The target is a thioesterase domain-containing protein: MRVAPYFIEEYVRWSDVDFAGIIFYGSYVRFFEIAETELFRACGLAYAQVFDRYDVFLPRKAVHSEFYSPARLDDRLRVATYVGRIGTTSLTLNFDVFRGTGQALTAAGWMVLVCVDRKQLRPRPLPAALIEALAPHTLSLEAARAQLGAALPAP

The starting binder is a nanobody: QVQLQESGGGLVQPGGSLRLSCAASGRTFNIYLMSWFRQAPGKEREFVAVAGGGGDGTFYADSVQGRFTVSRDDAKNTVYLQMNSLKPEDTAVYYCAILIEVGSGLQRLYWGQGTQVTVSS

Modelled complex:
Amino acid sequence: MRVAPYFIEEYVRWSDVDFAGIIFYGSYVRFFEIAETELFRACGLAYAQVFDRYDVFLPRKAVHSEFYSPARLDDRLRVATYVGRIGTTSLTLNFDVFRGTGQALTAAGWMVLVCVDRKQLRPRPLPAALIEALAPHTLSLEAARAQLGAALPAP
Amino acid sequence: QVQLQESGGGLVQPGGSLRLSCAASGRTFNIYLMSWFRQAPGKEREFVAVAGGGGDGTFYADSVQGRFTVSRDDAKNTVYLQMNSLKPEDTAVYYCAILIEVGSGLQRLYWGQGTQVTVSS
């Protein structure tokens, strides 16, 4: 089975930047949310369908981001998203962000989703069908970055 | 090349007990989750129990809580399901499912062939 990160493209918008046209760091959380949603949709897991079919919610427990170079108003961002880890009740999504056609990471991060029962809001095991649907986009950070040709910033 | 083999199914009277086991064979891998599912005639496959690795703990479906116990032996790559106080509604084909890391950190879910459990007087 071939596995790969899932891509979206987003432009840096007026609402994403400060008065100098440089991206606010918090704007990346919005880009991560969009990327997560579109990855799930591409796998046939649109959130309303997941919630209704499996009687679960997937609240976010943790978000982490690192910033390597600034993005500016009207920059085109390519956001690569993949499932880096599957736990008993949790998923970790990884995000690698590039500007334009470059291979240098401009930002990166991860997000932990916790699977909870919809009625009781208690942690429960991930549905097996959800794990299987995400398999085409499940790979380690190391493998994903090798496929992407991602250049890490110099220290 | 990972293969799963369930065993321990059979016919038992209500109130009886059975112990299922499922052994993973093939090349050694990191095993994350070891779980049990079941499918009764005319029903969809449903979750029964899971034993997580590394302190993730165990989880059970409400219908089996207090009656079934899942455990794992990582040295033998084997998951067990101890089923006590069996009821006719526990009649189903029981499948093991194991989440294993293969290759480039790819986590994949592998399924066994199933073992029949029948609870009947």

The site spans target strand residues Arg85 and Ile86, the adjoining loop, a helix bearing Ala128 and Glu132, and loops around Val3, Pro125 and Ser140. Numbering is sequential along each chain, with no antibody scheme. Every structure and binding effect described here is computed, not measured. Each candidate is made from, and compared with, the best design so far, called the parent sequence.

## Candidate 1

Binder Gly105, in CDR3, grazes target Leu139 and Ser140. Suppose Gly105Ser were introduced: what would happen to binding?

Little change is predicted, and the parent sequence stays. Serine only brushes Ser140, apparently adding little.

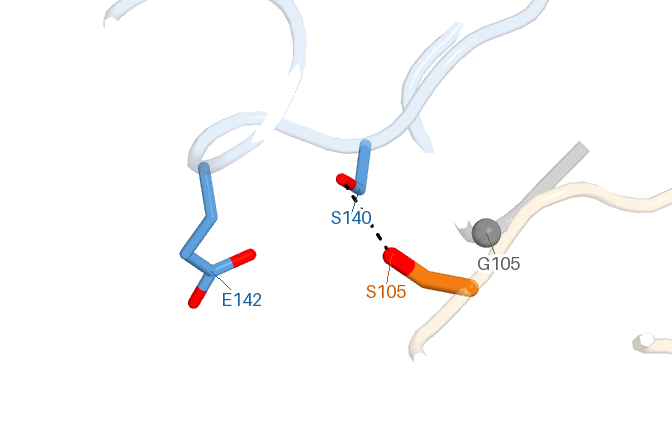
Gly105Ser near target Ser140 and Glu142, with the old side chain gray, the new one orange and target residues blue. Each close-up shows one of several predicted models, with close polar atoms joined by dashes; some don't hold up in repeat predictions, and the text doesn't count them.

## Candidate 2

Binder Leu99, in CDR3, rests against target Ile86. What is the expected outcome of Leu99Asn?

Predicted binding is greatly diminished, and no reliable pose emerges. A polar amide is probably a poor partner for the hydrophobic isoleucine.

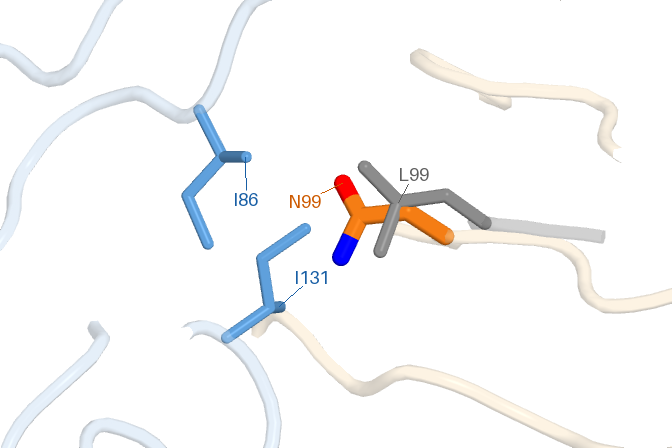
Leu99Asn beside target Ile86 and Ile131.

## Candidate 3

In the binder's CDR2, Gly52 skims target Thr88, while Asp56 lies against it and hydrogen-bonds to it. How would Gly52Leu/Asp56Ile affect the bound state?

The modelled complex is severely destabilised, with no dependable pose. Crowding at 52 or a lost polar contact at 56 could be responsible.

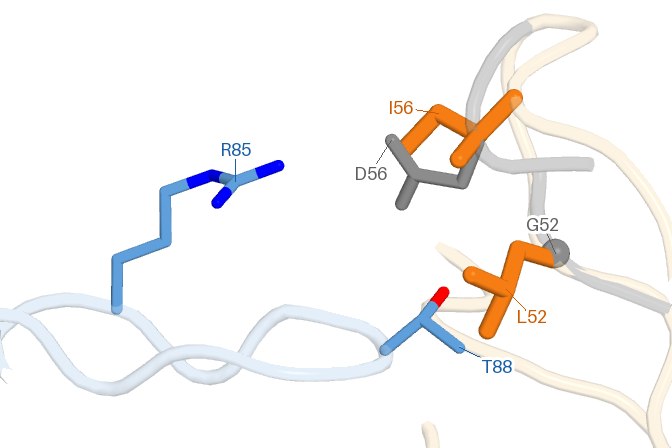
Gly52Leu/Asp56Ile laid onto the parent's pose, near target Arg85 and Thr88.

## Candidate 4

Binder Leu106, in CDR3, contacts target Val3. Where does Leu106Arg belong: stronger binder, weaker binder or no change?

Stronger, by prediction, and it becomes the parent sequence. Arginine keeps the Val3 contact and hydrogen-bonds to the backbone of target Met1. Its long stem plausibly stands in for leucine while its tip offers polar contacts.

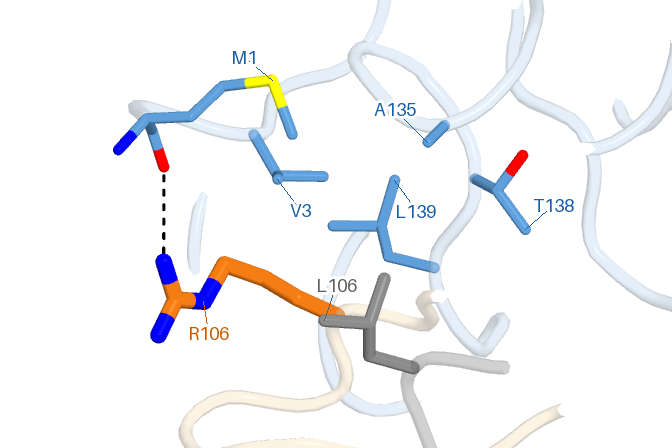
Leu106Arg among target Met1, Val3 and Leu139.

## Candidate 5

Binder Asp56 now forms a salt bridge with target Arg85 and a backbone hydrogen bond to Thr88. Binder Gly105 bonds backbone to backbone with target Ser140. Would Asp56Tyr/Gly105Met bind more strongly or more weakly?

Far more weakly, the prediction suggests, and the binder cannot be placed reliably. Losing the charge at 56 or adding bulk at 105 could explain it.

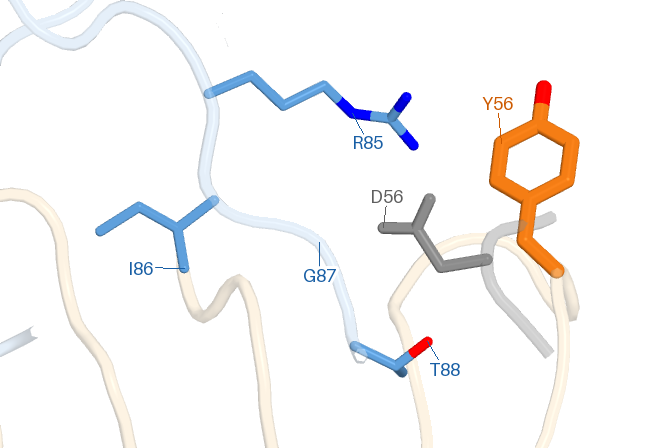
Asp56Tyr overlaid on the parent's pose, beside target Arg85 through Thr88.

## Candidate 6

Binder Phe59, in CDR2, lies against target Thr89, Pro123, Arg124 and Pro125. Suppose Phe59Leu were introduced: what would follow?

Predicted binding weakens sharply, leaving no convincing pose. Aromatic rings stack well on proline, so hydrophobicity without a flat face is probably insufficient.

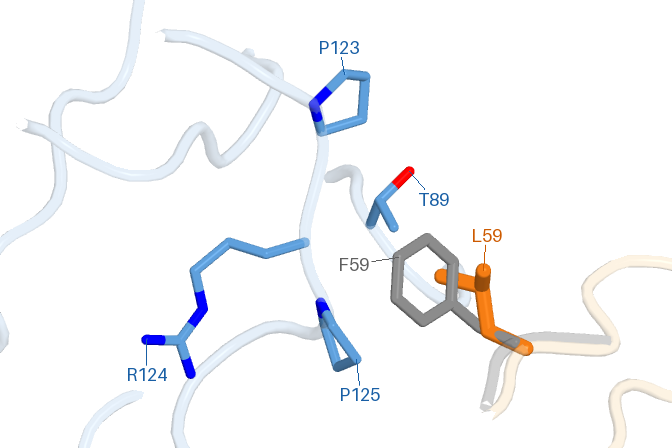
Phe59Leu placed in the parent's pose, near target Thr89 and Pro123 through Pro125.

## Candidate 7

What outcome is expected from Phe59Ser, which replaces the same binder ring beside the target's prolines?

Computed binding is much diminished, again without a trustworthy pose. Small, polar serine presumably cannot cover the surface that the ring does.

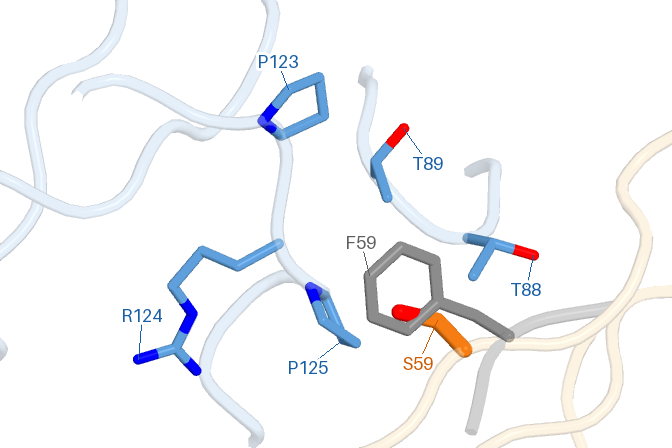
Phe59Ser with target Thr88, Thr89 and Pro123 through Pro125.

## Candidate 8

Binder Asp56 pairs with target Arg85 and bonds to Thr88. How would you characterise the impact of Asp56Leu alone?

The predicted bound state is heavily destabilised, and its geometry is uncertain. Leucine is branched like aspartate but cannot form a salt bridge, which suggests that the carboxylate matters.

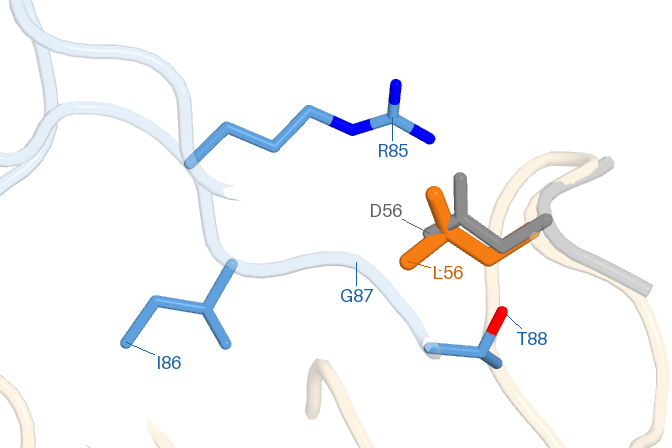
Asp56Leu laid onto the parent's pose, beside target Arg85 through Thr88.

## Candidate 9

Phe59Tyr adds a hydroxyl to the binder ring covering target Thr89 and Pro123 through Pro125. Is the result stronger, weaker or unchanged?

Weaker, as modelled, though less drastically than with leucine or serine. Tyrosine touches Thr88, Thr89 and Pro125 but leaves Pro123 and Arg124. Binder Val50 gains contact with Pro125, while binder Asp56 loses its bond to Thr88. Accommodating the hydroxyl may shift the ring.

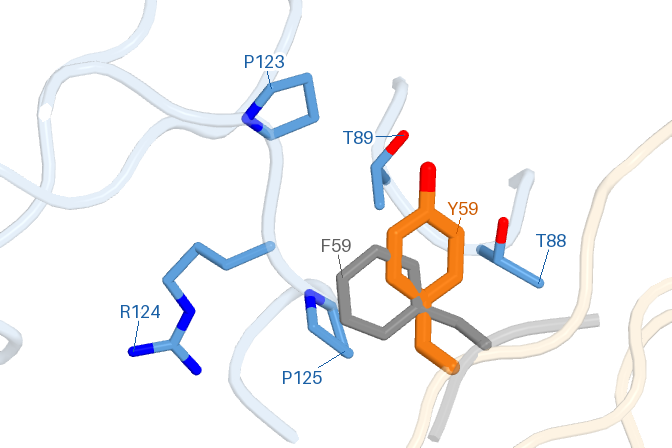
Phe59Tyr against target Thr88, Thr89 and Pro123 through Pro125.

## Candidate 10

Binder Arg106 contacts target Met1 and Val3, and its neighbour Gln107 rests on target Thr138. Would Arg106Lys/Gln107Leu be a stronger or a weaker candidate?

Much weaker, according to the prediction. The Val3 and Thr138 contacts persist, but the Met1 hydrogen bond disappears. That loss alone hardly explains so large a drop, and either replacement could contribute.

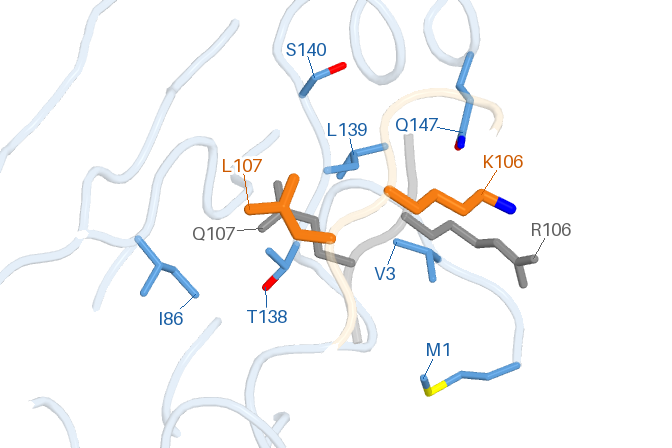
Arg106Lys/Gln107Leu near target Met1, Val3 and Thr138.

## Candidate 11

Binder Tyr32, in CDR1, has no lasting contact with the target. Suppose Tyr32Asn were introduced: how would binding respond?

It is predicted to improve, and this becomes the parent sequence. Asparagine hydrogen-bonds to the backbone of target Ile86, so a short amide seems to suit this strand. The gain comes even though binder Arg106 loses its bond to target Met1.

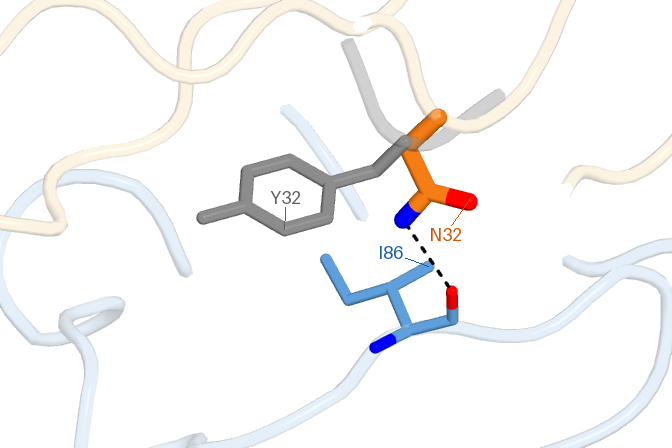
Tyr32Asn beside target Ile86.

## Candidate 12

Binder Asp56 still engages target Arg85 and Thr88, and binder Gly105 bonds to target Ser140. What should be expected of Asp56Gln/Gly105Tyr?

Modelled binding falls steeply, with no credible pose. Glutamine is polar but uncharged, and tyrosine may crowd the loop. Their effects cannot be separated here.

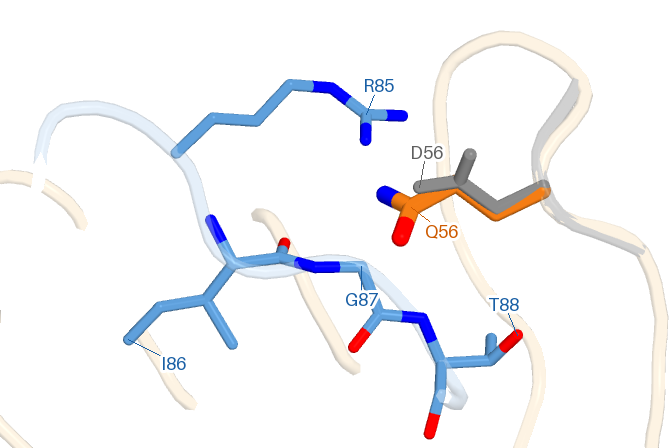
Asp56Gln overlaid on the parent's pose, near target Arg85 through Thr88.

## Candidate 13

Binder Leu99 now nestles against target Ile86 and Ile131. What does Leu99Ile do to the bound state?

The computed complex is greatly destabilised, and no pose is dependable. Since both asparagine and isoleucine fare badly, this spot probably needs leucine's shape as well as its hydrophobicity.

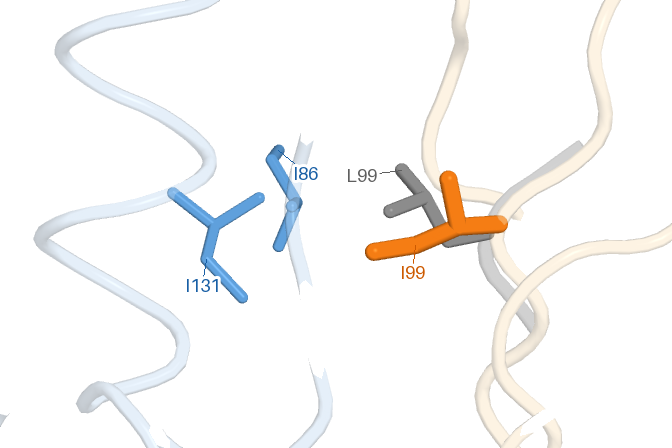
Leu99Ile with target Ile86 and Ile131.

## Candidate 14

Binder Gly105 shares a backbone hydrogen bond with target Ser140. How would you sort Gly105Asp: stronger, weaker or unchanged?

Far weaker, by prediction. Aspartate loses that bond and touches target Ala143 instead, although binder Arg106 regains its bond to target Met1. Serine is tolerated in the starting design, so aspartate's charge or greater size may be the difficulty.

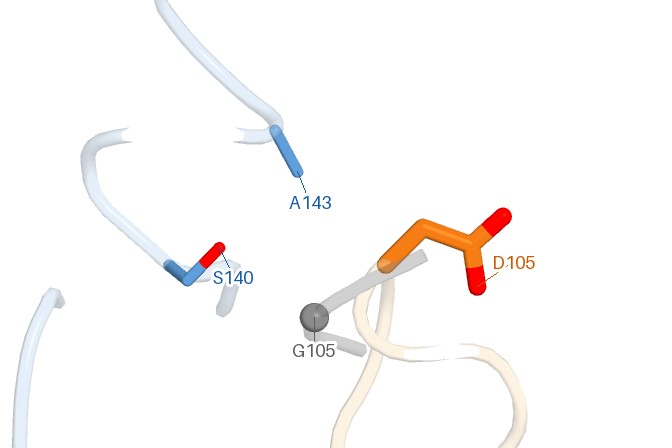
Gly105Asp near target Ser140 and Ala143.

## Candidate 15

Binder Gly53, in CDR2, makes no persistent target contact, and Ser104, in CDR3, only grazes target Ala143. Would Gly53Lys/Ser104Gly be stronger or weaker?

It is predicted to be stronger, and both replacements enter the parent sequence. Gly104 takes over from Gly105 in bonding through its backbone to target Ser140, and binder Val50 gains contact with target Pro125. Lys53 finds no steady partner. The loop may sit better, but this pair alone cannot show which replacement helps.

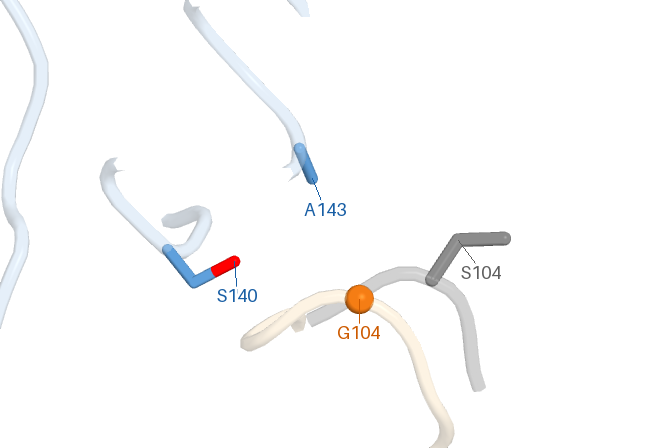
Ser104Gly near target Ser140 and Ala143.

## Candidate 16

Binder Val50, in CDR2, touches target Thr88 and Pro125, while binder Asp56 holds target Arg85 and Thr88. Suppose Val50Leu/Asp56Val were introduced: what would happen?

Predicted binding weakens drastically, with no reliable placement. The lost salt bridge is a likely cause, as in the other Asp56 replacements, though the larger leucine may contribute.

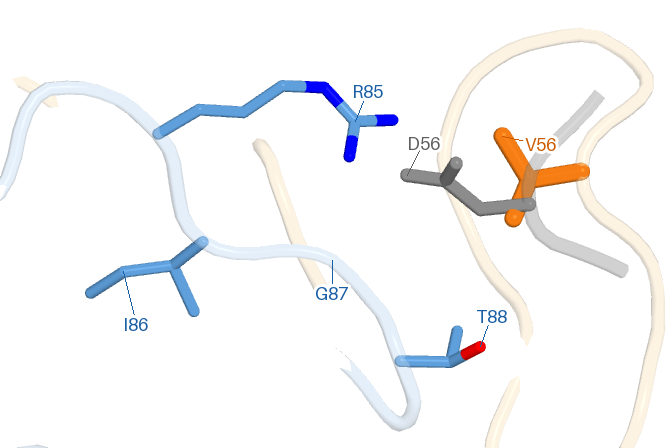
Asp56Val placed in the parent's pose, beside target Arg85 through Thr88.

## Candidate 17

Binder Gly104 hydrogen-bonds through its backbone to target Ser140. What is the expected outcome of restoring serine with Gly104Ser?

Predicted binding is about the same, so the parent sequence stays. Serine makes the same bonds, which therefore do not require glycine. This points to Gly53Lys as the source of the earlier gain, although its contacts do not explain why.

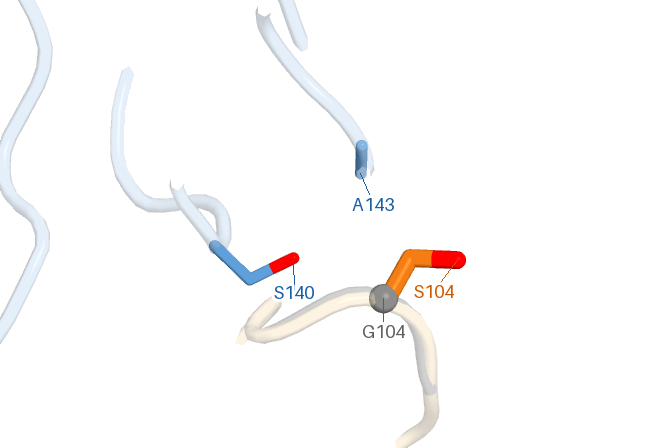
Gly104Ser near target Ser140 and Ala143.

## What the target wants

The best design is candidate 15, carrying Tyr32Asn/Gly53Lys/Ser104Gly/Leu106Arg. Its interface is confidently modelled, and it is predicted to bind far better than the starting nanobody.

Its sequence is: QVQLQESGGGLVQPGGSLRLSCAASGRTFNINLMSWFRQAPGKEREFVAVAGKGGDGTFYADSVQGRFTVSRDDAKNTVYLQMNSLKPEDTAVYYCAILIEVGGGRQRLYWGQGTQVTVSS

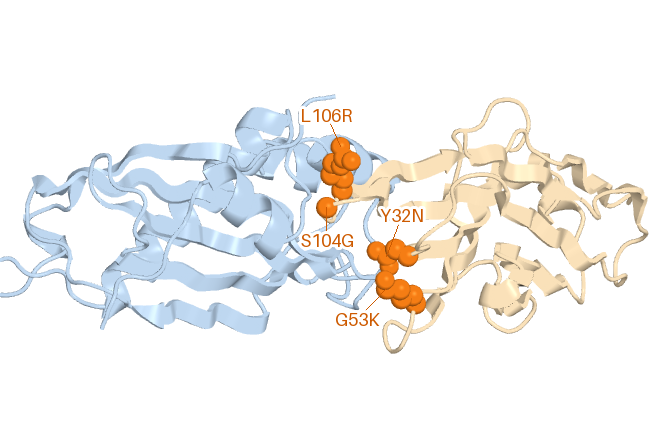
The final complex, with the target pale blue, the binder pale orange and side chains that differ from the start as orange spheres.

The predictions favor three binder anchors: a negatively charged Asp56 facing target Arg85, the plain aromatic ring of Phe59 on target Pro123 and Pro125, and Leu99 against target Ile86 and Ile131. Binder Leu33, Phe37, Phe47, Asp62, Leu109 and Trp111 also make contacts, but remain untested.

Around these anchors, they favor a short amide at binder position 32 to meet the target backbone, arginine at 106 beside target Val3, and probably lysine at 53. Near target Ser140 they favor small residues, with glycine or serine at 104 and glycine kept at 105.

They disfavor removing the charge at 56, putting aspartate or possibly bulky residues at 105, and replacing Arg106 and Gln107 together with lysine and leucine. Even the conservative replacements tried at 59 and 99 are predicted to weaken binding.